# Antibody Fv edits against a bacterial DUF2442 domain-containing protein

Target, a bacterial DUF2442 domain-containing protein: MNPRVISVEAIKDHTLKLSFENNETRLFDVSPFLEKGIFKELQDYNYFKRVSVAFGSVEWPHEQDFSNDTLYLLSTSLDS

Starting Fv, numbered sequentially along each chain: VH: QVQLVQSGAEVKKPGASVKVSCKASGYTLTDYSINWVRQAPGQGLEWIGVIDPEDDETWLDQKFKDRVTITVDKSTSTAYMELSSLRSEDTAVYYCARMNSILRKMSYWGQGTLVTVSS VL: EIVLTQSPATLSLSPGERATLSCRASESVRYEGITFLNWFQQKPGQPPKLLIHAASTLESGVPSRFSGSGSGTDFTLTISSLEPEDFAVYFCQQQPSPYGTFGGGTKVEIK

A model of the two together, with the target as the first chain:
């Protein structure tokens, strides 16, 4: 079971900075998904930054979301 | 949807200059940096330089710094690389590539522009 | 300038075999908590395709038979079981500063 997301920050270049319950911080690149269906709306940075934590993962107001596994497995760890 | 479309092939004589264009579409040009990379026939990849279109700051490999100018035209969403004082060893395919500046990864590439330098 | 040395220059293998490609950096490629070591695949007549960033993070849509590992200055790309489409040239690339470089490449060819 991958750790749950406890906080999210939208940063430049369509990148999410994610904090996980196991004290990991990871960077997730959303850009590969921006051509797919409802994710096209995330291209607008003003909308992109409205991301929030939901159900151990993230979501946007118009119901775009990622699975917890996608966020954890496709993100890059920030070493401390 | 993200596309980088480069200008067509060029044939040049030694001592001339070439200016390769890279038109970006499907995203806002100033949100990402653009790298230039070349590849001589049958050879490996050689990094040339990068521009941050937000402030037009450039970084060029030392090998090229006296001969290369990298610019952007924000009104046409187009990046340019100009190489002067061409030599036969400059014969190569020239690529532009969009880079995520946080993760510093080049995910989207132009189709390449063949520049042939022959006497 | 950070020099990337790839070995071997050529790997001659059959489909189904495991490929192990090495990339050694002349100095650390780490900056602000990220290891800026990337892997590309290139087939003839095509631009390079990004496979892995940050040493080990697989790009979206890249098959799970590809994996990256390593830290410090020694890095490895592994293809667990070669498919026909995996016979190509592989480059490592670094950019912990605005300046980048590529390794010389490893050609994976059919035995």
């Amino acid at each position: 079971m991958n750790p749950r997301v406890i906080s999210v920050e939208a940063i430049k270049d369509h990148t999410l900075k994610l904090s996980f319950e196991n004290n990991e911080t990871r960077l997730f690149d959303v850009s590969p998904f921006l051509e797919k269906g409802i994710f096209k709306e995330l291209q607008d940075y003003n909308y992109f930054k409205r991301v929030s934590v939901a159900f151990g993962s993230v979501e946007w107001p118009h119901e775009q979301d990622f699975s917890n596994d996608t966020l954890y497995l496709l993100s890059t760890s920030l070493d401390s | 949807q993200v596309q980088l479309v480069q200008s067509g092939a060029e044939v040049k004589k030694p001592g001339a200059s070439v200016k390769v264009s890279c038109k970006a579409s499907g995203y806002t040009l100033t949100d990402y940096s653009i790298n230039w990379v070349r590849q001589a026939p049958g050879q490996g990849l050689e990094w040339i330089g990068v521009i941050d279109p937000e402030d037009d700051e450039t970084w060029l490999d030392q090998k090229f710094k006296d001969r290369v100018t990298i610019t952007v035209d924000k009104s046409t969403s187009t990046a340019y690389m100009e190489l002067s004082s061409l030599r036969s060893e400059d014969t190569a395919v020239y690529y532009c590539a969009r880079m995520n500046s946080i993760l510093r990864k080049m995910s989207y590439w132009g189709q390449g522009t063949l520049v042939t330098v022959s006497s | 300038e950070i020099v990337l040395t790839q070995s071997p220059a050529t790997l001659s293998l059959s489909p189904g075999e495991r490929a192990t490609l090495s990339c050694r950096a002349s100095e650390s490629v780490r900056y602000e908590g990220i290891t800026f070591l990337n892997w590309f695949q290139q087939k003839p007549g095509q631009p390079p395709k990004l496979l892995i960033h940050a040493a080990s993070t697989l790009e979206s849509g890249v098959p799970s038979r590809f994996s990256g590992s390593g830290s410090g200055t020694d890095f490895t790309l592994t293809i667990s079981s070669l498919e026909p489409e995996d016979f190509a040239v592989y480059f490592c690339q670094q950019q912990p500063s605005p300046y980048g470089t590529f390794g010389g490449g490893t050609k994976v060819e059919i035995k």

All structures and binding outcomes described here were computed predictions, not measurements.

## CDR-H1 and the light-chain loops

With phenylalanine in place of heavy Tyr32 and isoleucine in place of light Arg30, the binder was predicted to hold the target far less firmly. Tyr32 had rested against target Asp13 and hydrogen-bonded to His14, while Arg30 had formed a salt bridge with target Asp79. Neither new side chain could make those polar bonds, but the mutant could not be placed reliably on the target, and the responsible edit was unclear.

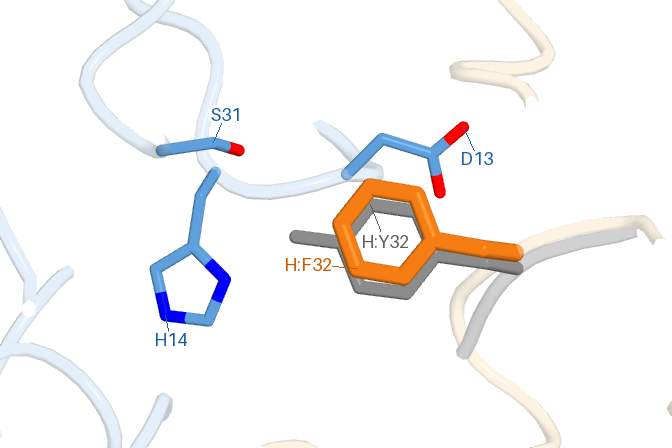
Phenylalanine in place of heavy Tyr32 near target Asp13, His14 and Ser31, with the old side chain gray, the new one orange and target residues blue. Here and below, any dashes link polar atoms that lie close in one sampled model; the description keeps to bonds found in a majority of the models.

For the mutant with tyrosine in place of light Thr57 and asparagine in place of light Ser97, the predicted interaction benefited. Thr57, in CDR-L2, had hydrogen-bonded to target Thr76. Tyrosine reached further along that loop, lying against Ser75 and Thr76 and bonding to the Ser77 backbone. Light position 97 made no lasting contact either way, so tyrosine was the likelier contributor, though it was not isolated. Both edits entered the baseline.

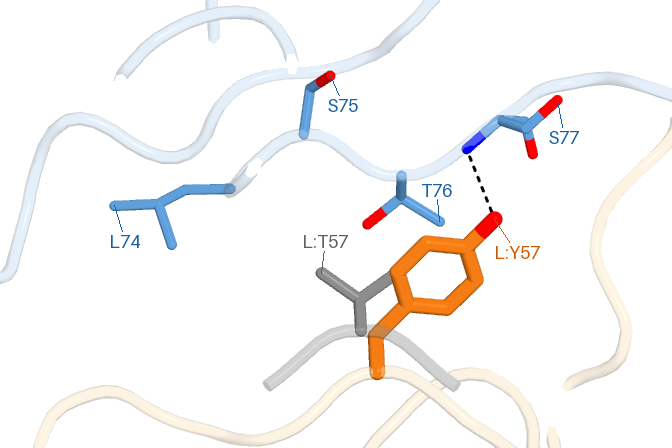
Tyrosine in place of light Thr57, with target Leu74, Ser75, Thr76 and Ser77.

Histidine in place of light Tyr57 diminished predicted affinity relative to the baseline. The smaller ring still touched target Thr76 and hydrogen-bonded to the Ser75 backbone, but lost the packing against Ser75 and the bond to Ser77. This suggested that the loop favored tyrosine's reach, and Tyr57 stayed.

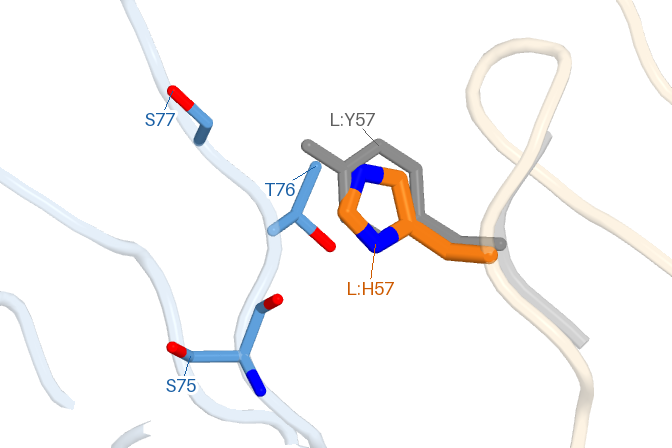
Histidine in place of light Tyr57, with target Ser75, Thr76 and Ser77.

After histidine was put in place of heavy Tyr32 and lysine in place of light Pro98, the binder was expected to grip more tightly than the baseline. His32 kept the contact with target Asp13 and the bond to His14, and added a hydrogen bond to Asp13, plausibly because its ring offered polar nitrogens. Heavy Arg98 also gained a bond to target Ser31. Light position 98, in CDR-L3, had no stable contact before or after. The edits could not be credited separately, and both were kept.

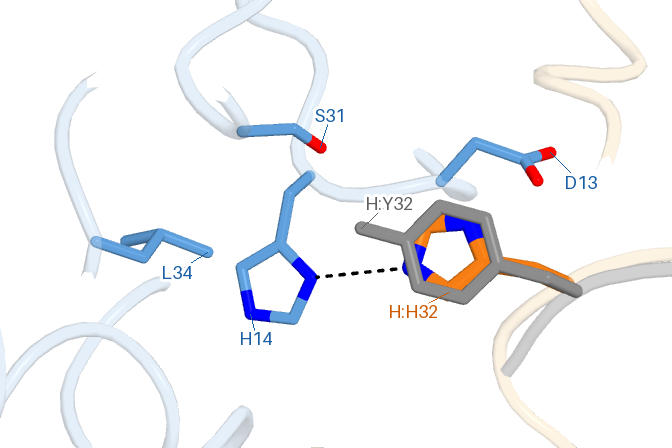
Histidine in place of heavy Tyr32, with target Asp13, His14, Ser31 and Leu34.

## CDR-H3 and the light-chain contact surface

With serine in place of heavy Tyr108 and lysine in place of light Ile34, the modelled hold was much weaker. Tyr108 had grazed target Ser31 and Pro32, where serine made no lasting contact. Lys34 still met target Leu78, but brought a charge to a nonpolar contact. Heavy His32 also lost its hydrogen bonds, and heavy Asp52 its salt bridge to target Lys12. Either edit could have contributed, and neither was kept.

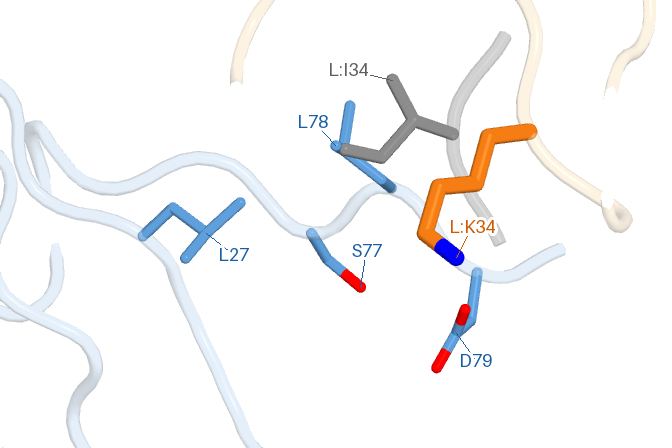
Lysine in place of light Ile34, with target Leu27, Ser77, Leu78 and Asp79.

With tyrosine in place of light Ser60, the computed interaction improved. This CDR-L2 serine had touched only target Pro32. The aromatic ring covered both Pro32 and Phe33, in a target helix, and the residue hydrogen-bonded to Lys36. A nonpolar ring with a polar tip appeared to suit this mixed surface, and the mutant became the baseline.

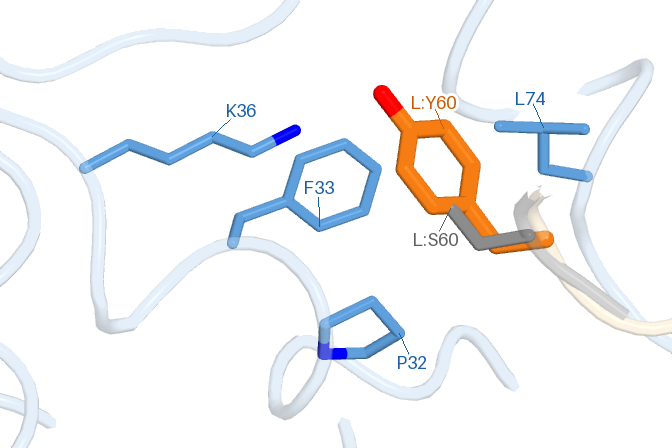
Tyrosine in place of light Ser60, with target Pro32, Phe33, Lys36 and Leu74.

Lysine in place of heavy Asn100 sharply diminished predicted affinity. This CDR-H3 asparagine had leaned on target Asp13 and hydrogen-bonded to Thr15. Lysine gave up the Thr15 bond for a salt bridge with Asp29 and bonds to Ser31 and the Asp13 backbone. Nearby, heavy Ile102 left target Leu27, and heavy His32 and Arg98 lost hydrogen bonds. The long, charged side chain may have disturbed the loop's fit despite its new partners. Asn100 stayed.

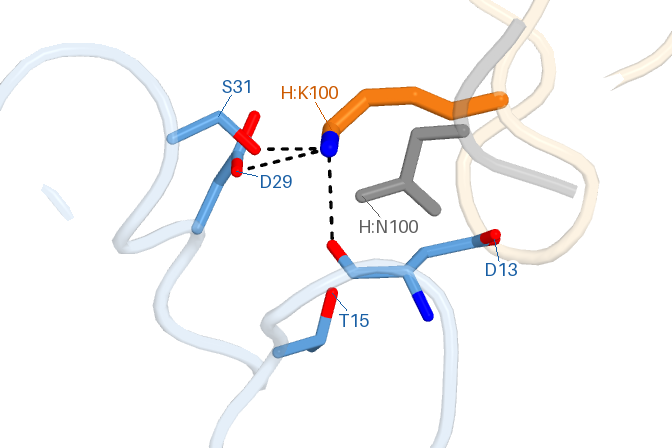
Lysine in place of heavy Asn100, with target Asp13, Thr15, Asp29 and Ser31.

After valine was put in place of light Tyr57 and serine in place of light Tyr60, the binder was predicted to hold on far more loosely than the baseline. Valine retained only target Thr76, and serine only Pro32. The bonds to target Ser77 and Lys36 vanished, and heavy Ile102 again left Leu27. The shorter side chains presumably covered too little of the target, so both tyrosines remained.

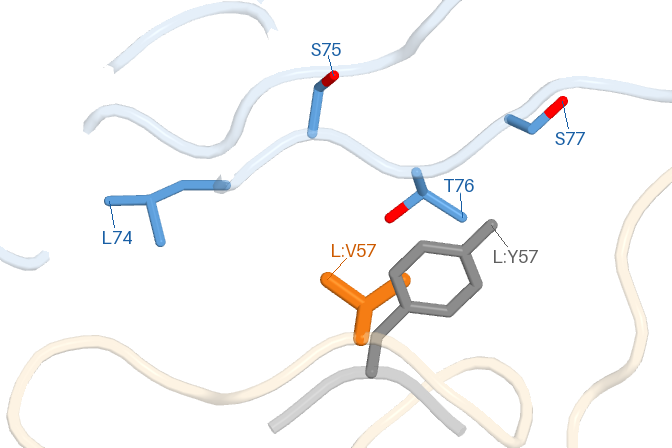
Valine in place of light Tyr57, with target Leu74, Ser75, Thr76 and Ser77.

With serine in place of heavy Tyr108, methionine in place of light Ile34 and phenylalanine in place of light Tyr57, the binder was expected to hold less firmly. Ser108 again made no lasting contact, while methionine preserved the nonpolar contact with target Leu78. Phenylalanine lay against target Thr76 and Ser77 but lacked a hydroxyl for the backbone bond. Heavy His32 and Arg98 also lost hydrogen bonds. The cost could not be assigned to one edit, and the baseline stood.

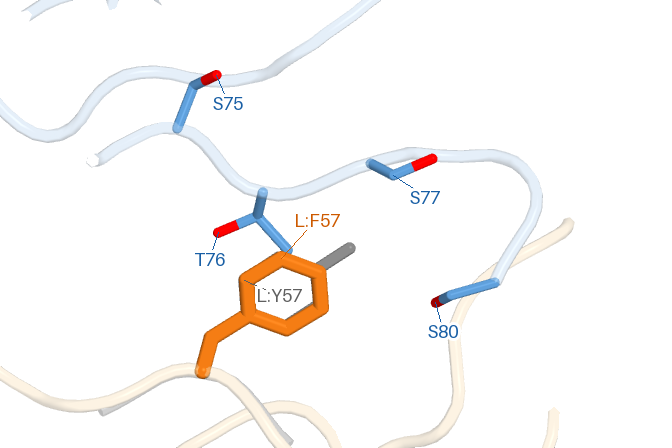
Phenylalanine in place of light Tyr57, with target Ser75, Thr76, Ser77 and Ser80.

## CDR-L1 and the CDR-H3 loop

With lysine in place of light Arg30, the predicted interaction was essentially unaffected. Lysine kept the charge but lost the salt bridge to target Asp79 and found no stable partner. That bridge, near the end of the target chain, therefore seemed to contribute little. The baseline retained arginine.

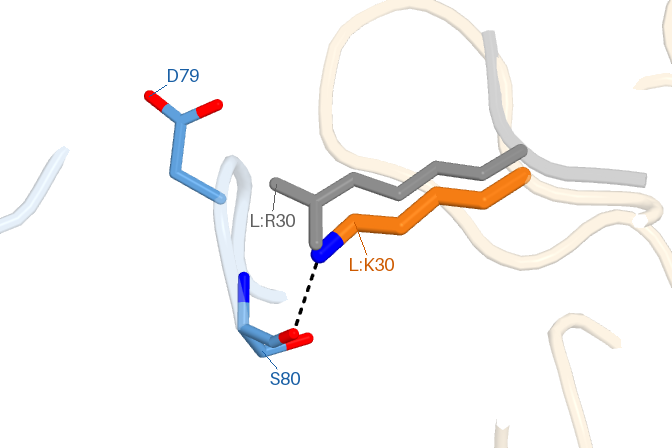
Lysine in place of light Arg30, with target Asp79 and Ser80.

Leucine in place of heavy Arg98, aspartate in place of heavy Asn100 and tyrosine in place of light Gly33 together greatly diminished predicted affinity. The original residues had bonded to target Ser31, Thr15 and the Asp79 backbone, respectively. No dependable binding arrangement emerged for the mutant. Added negative charge near target Asp13 and Asp29, or bulk where glycine had approached the target backbone, were possible causes. All three edits were dropped.

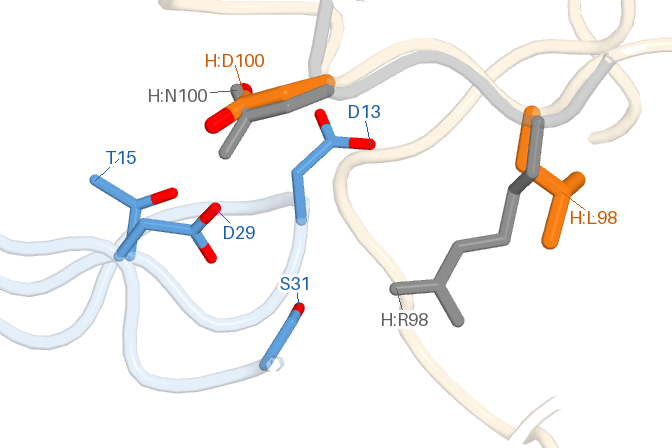
Aspartate in place of heavy Asn100 and leucine in place of heavy Arg98, overlaid on the baseline's pose, with target Asp13, Thr15, Asp29 and Ser31.

After tyrosine was put in place of heavy Ser101, the modelled grip was looser than the baseline's. Serine had bonded to target Asp13 through both backbone and side chain. Tyrosine kept the backbone bond and lay against target Lys12, while heavy His32 and Arg98 lost their hydrogen bonds. The ring may have been too bulky here, and it was not kept.

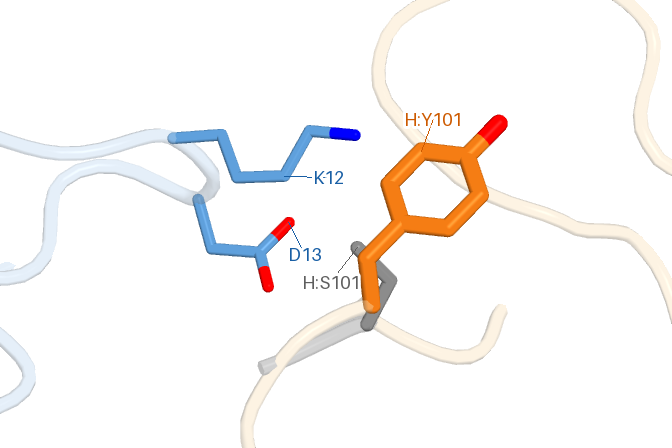
Tyrosine in place of heavy Ser101, with target Lys12 and Asp13.

With alanine in place of heavy Ser101, the binder was predicted to hold about as firmly as before. The side-chain bond to target Asp13 disappeared, but the backbone bond persisted. Set beside the tyrosine mutant, this suggested that small size mattered more than the hydroxyl. The baseline kept serine.

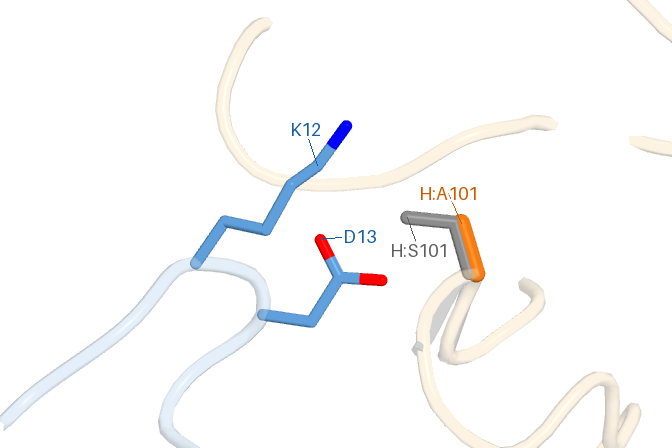
Alanine in place of heavy Ser101, with target Lys12 and Asp13.

With serine in place of heavy Arg98, the computed interaction was about unchanged. The bond to target Ser31 was lost, as were the hydrogen bonds of heavy His32, while heavy Tyr27 gained contact with target Gln43 and heavy Ser101 bonded to target Lys12. The lost bonds were apparently dispensable or compensated, making them an incomplete explanation for earlier declines. Arg98 stayed.

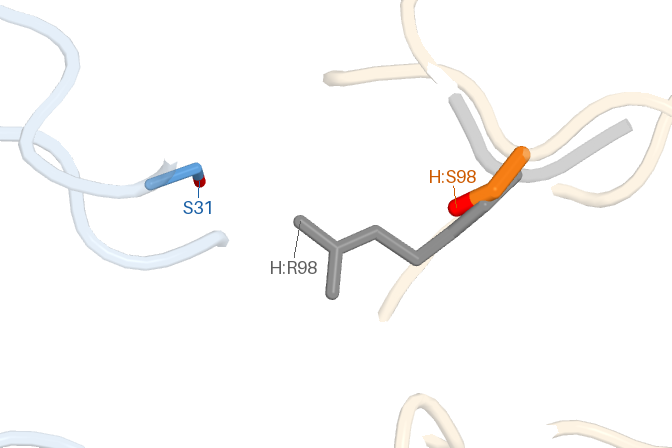
Serine in place of heavy Arg98, with target Ser31.

Aspartate in place of heavy Asn100 with threonine in place of heavy Ile102 left predicted affinity far below the baseline. Asp100 lost the bond to target Thr15 and sat near the like charges of Asp13 and Asp29. Thr102 bonded to target Asp13 but abandoned isoleucine's packing against Ile11, Lys12 and Leu27 on the target's strands. Both repulsion and lost nonpolar contact probably contributed, and neither edit was retained.

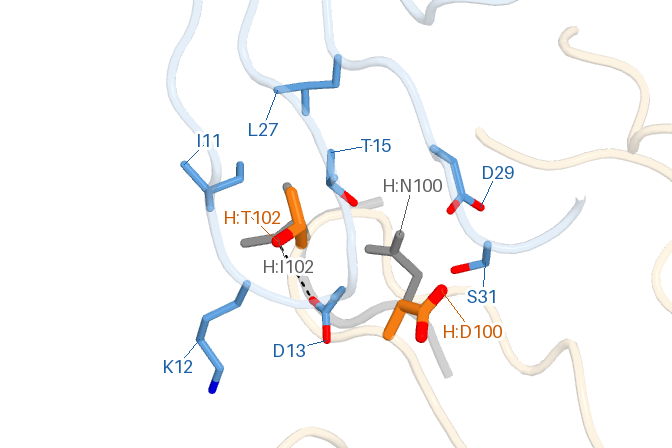
Threonine in place of heavy Ile102 and aspartate in place of heavy Asn100, with target Ile11, Lys12, Asp13, Thr15, Leu27, Asp29 and Ser31.

## The CDR-H1 edge

After aspartate was put in place of heavy Gly26, the binder was expected to hold on more tightly than the baseline. Glycine had only brushed target Gln43, and aspartate lay near the similarly charged Glu35. Heavy Tyr108 settled against target Ser31, but heavy His32 and Arg98 lost their hydrogen bonds. These contacts did not explain the gain. The edit was carried forward.

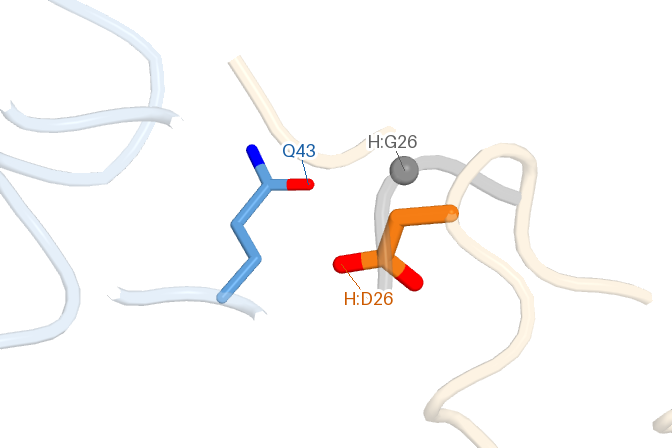
Aspartate in place of heavy Gly26, with target Gln43.

With serine in place of heavy Asp31, tyrosine in place of heavy His32 and glutamate in place of heavy Met99, the binder was predicted to hold the target more firmly. Ser31 removed a negative charge beside target Asp13 and bonded through its backbone to Lys12. His32 had by then only rested against Asp13, whereas tyrosine contacted Asp13 and His14 and hydrogen-bonded to both. Glu99, like methionine, scarcely reached Asp13. Heavy Tyr27 and Ile102 gained contact with target His14 and Thr15, respectively. A closer fit around this target segment was a plausible cause, though no edit was isolated. All three were kept.

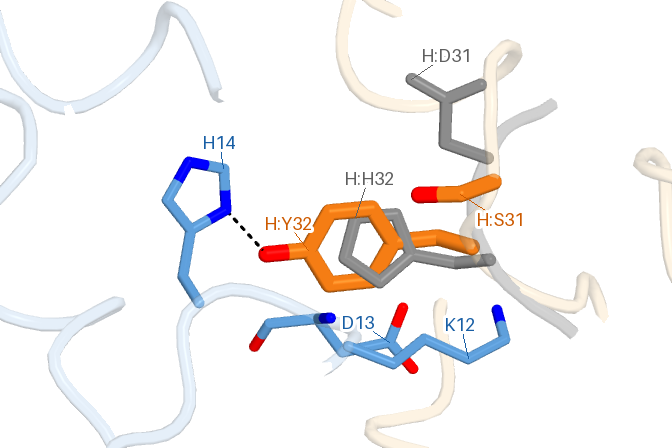
Tyrosine in place of heavy His32 and serine in place of heavy Asp31, with target Lys12, Asp13 and His14.

## The whole interface

That mutant was the best overall, with a confidently modelled interface and far stronger predicted binding than the starting Fv. It carried heavy Asp26, Ser31 and Glu99 and light Tyr57, Tyr60, Asn97 and Lys98, with heavy position 32 restored to tyrosine.

Final sequence: VH: QVQLVQSGAEVKKPGASVKVSCKASDYTLTSYSINWVRQAPGQGLEWIGVIDPEDDETWLDQKFKDRVTITVDKSTSTAYMELSSLRSEDTAVYYCARENSILRKMSYWGQGTLVTVSS VL: EIVLTQSPATLSLSPGERATLSCRASESVRYEGITFLNWFQQKPGQPPKLLIHAASYLEYGVPSRFSGSGSGTDFTLTISSLEPEDFAVYFCQQQPNKYGTFGGGTKVEIK

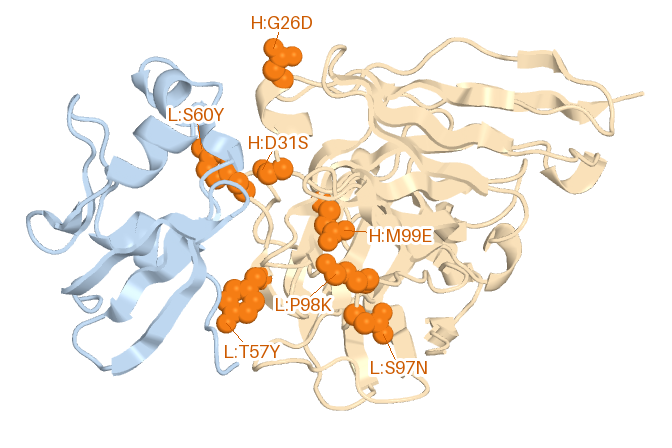
The final complex, with the target pale blue, the binder pale orange and side chains differing from the start as orange spheres.

Along target Ile11 to Thr15 and the neighboring Leu27 and Asp29, the predictions favored a closely fitted CDR-H3. On the heavy chain, this meant neutral Asn100 bonding to target Thr15, a small residue at 101, nonpolar Ile102 and Leu103 over target Leu27, and Lys105 paired with target Asp29, although the last two were never varied. Heavy position 32 appeared to suit a ring capable of hydrogen bonding to target Asp13 and His14.

On the light chain, the predictions favored tyrosine at 57, spanning target Ser75 to Ser77, and at 60, covering target Pro32 and Phe33 and reaching Lys36. The side-chain bonds of light Arg30, heavy Arg98 and heavy Ser101 each seemed expendable.

The predictions disfavored charge at heavy 100, bulk at heavy 101 and smaller replacements for the CDR-L2 tyrosines. Polar replacements for heavy Ile102 or light Ile34, serine at heavy 108 and phenylalanine at heavy 32 also fared poorly, but only in combination with other edits. New salt bridges or hydrogen bonds did not assure a predicted gain when the surrounding fit was disturbed.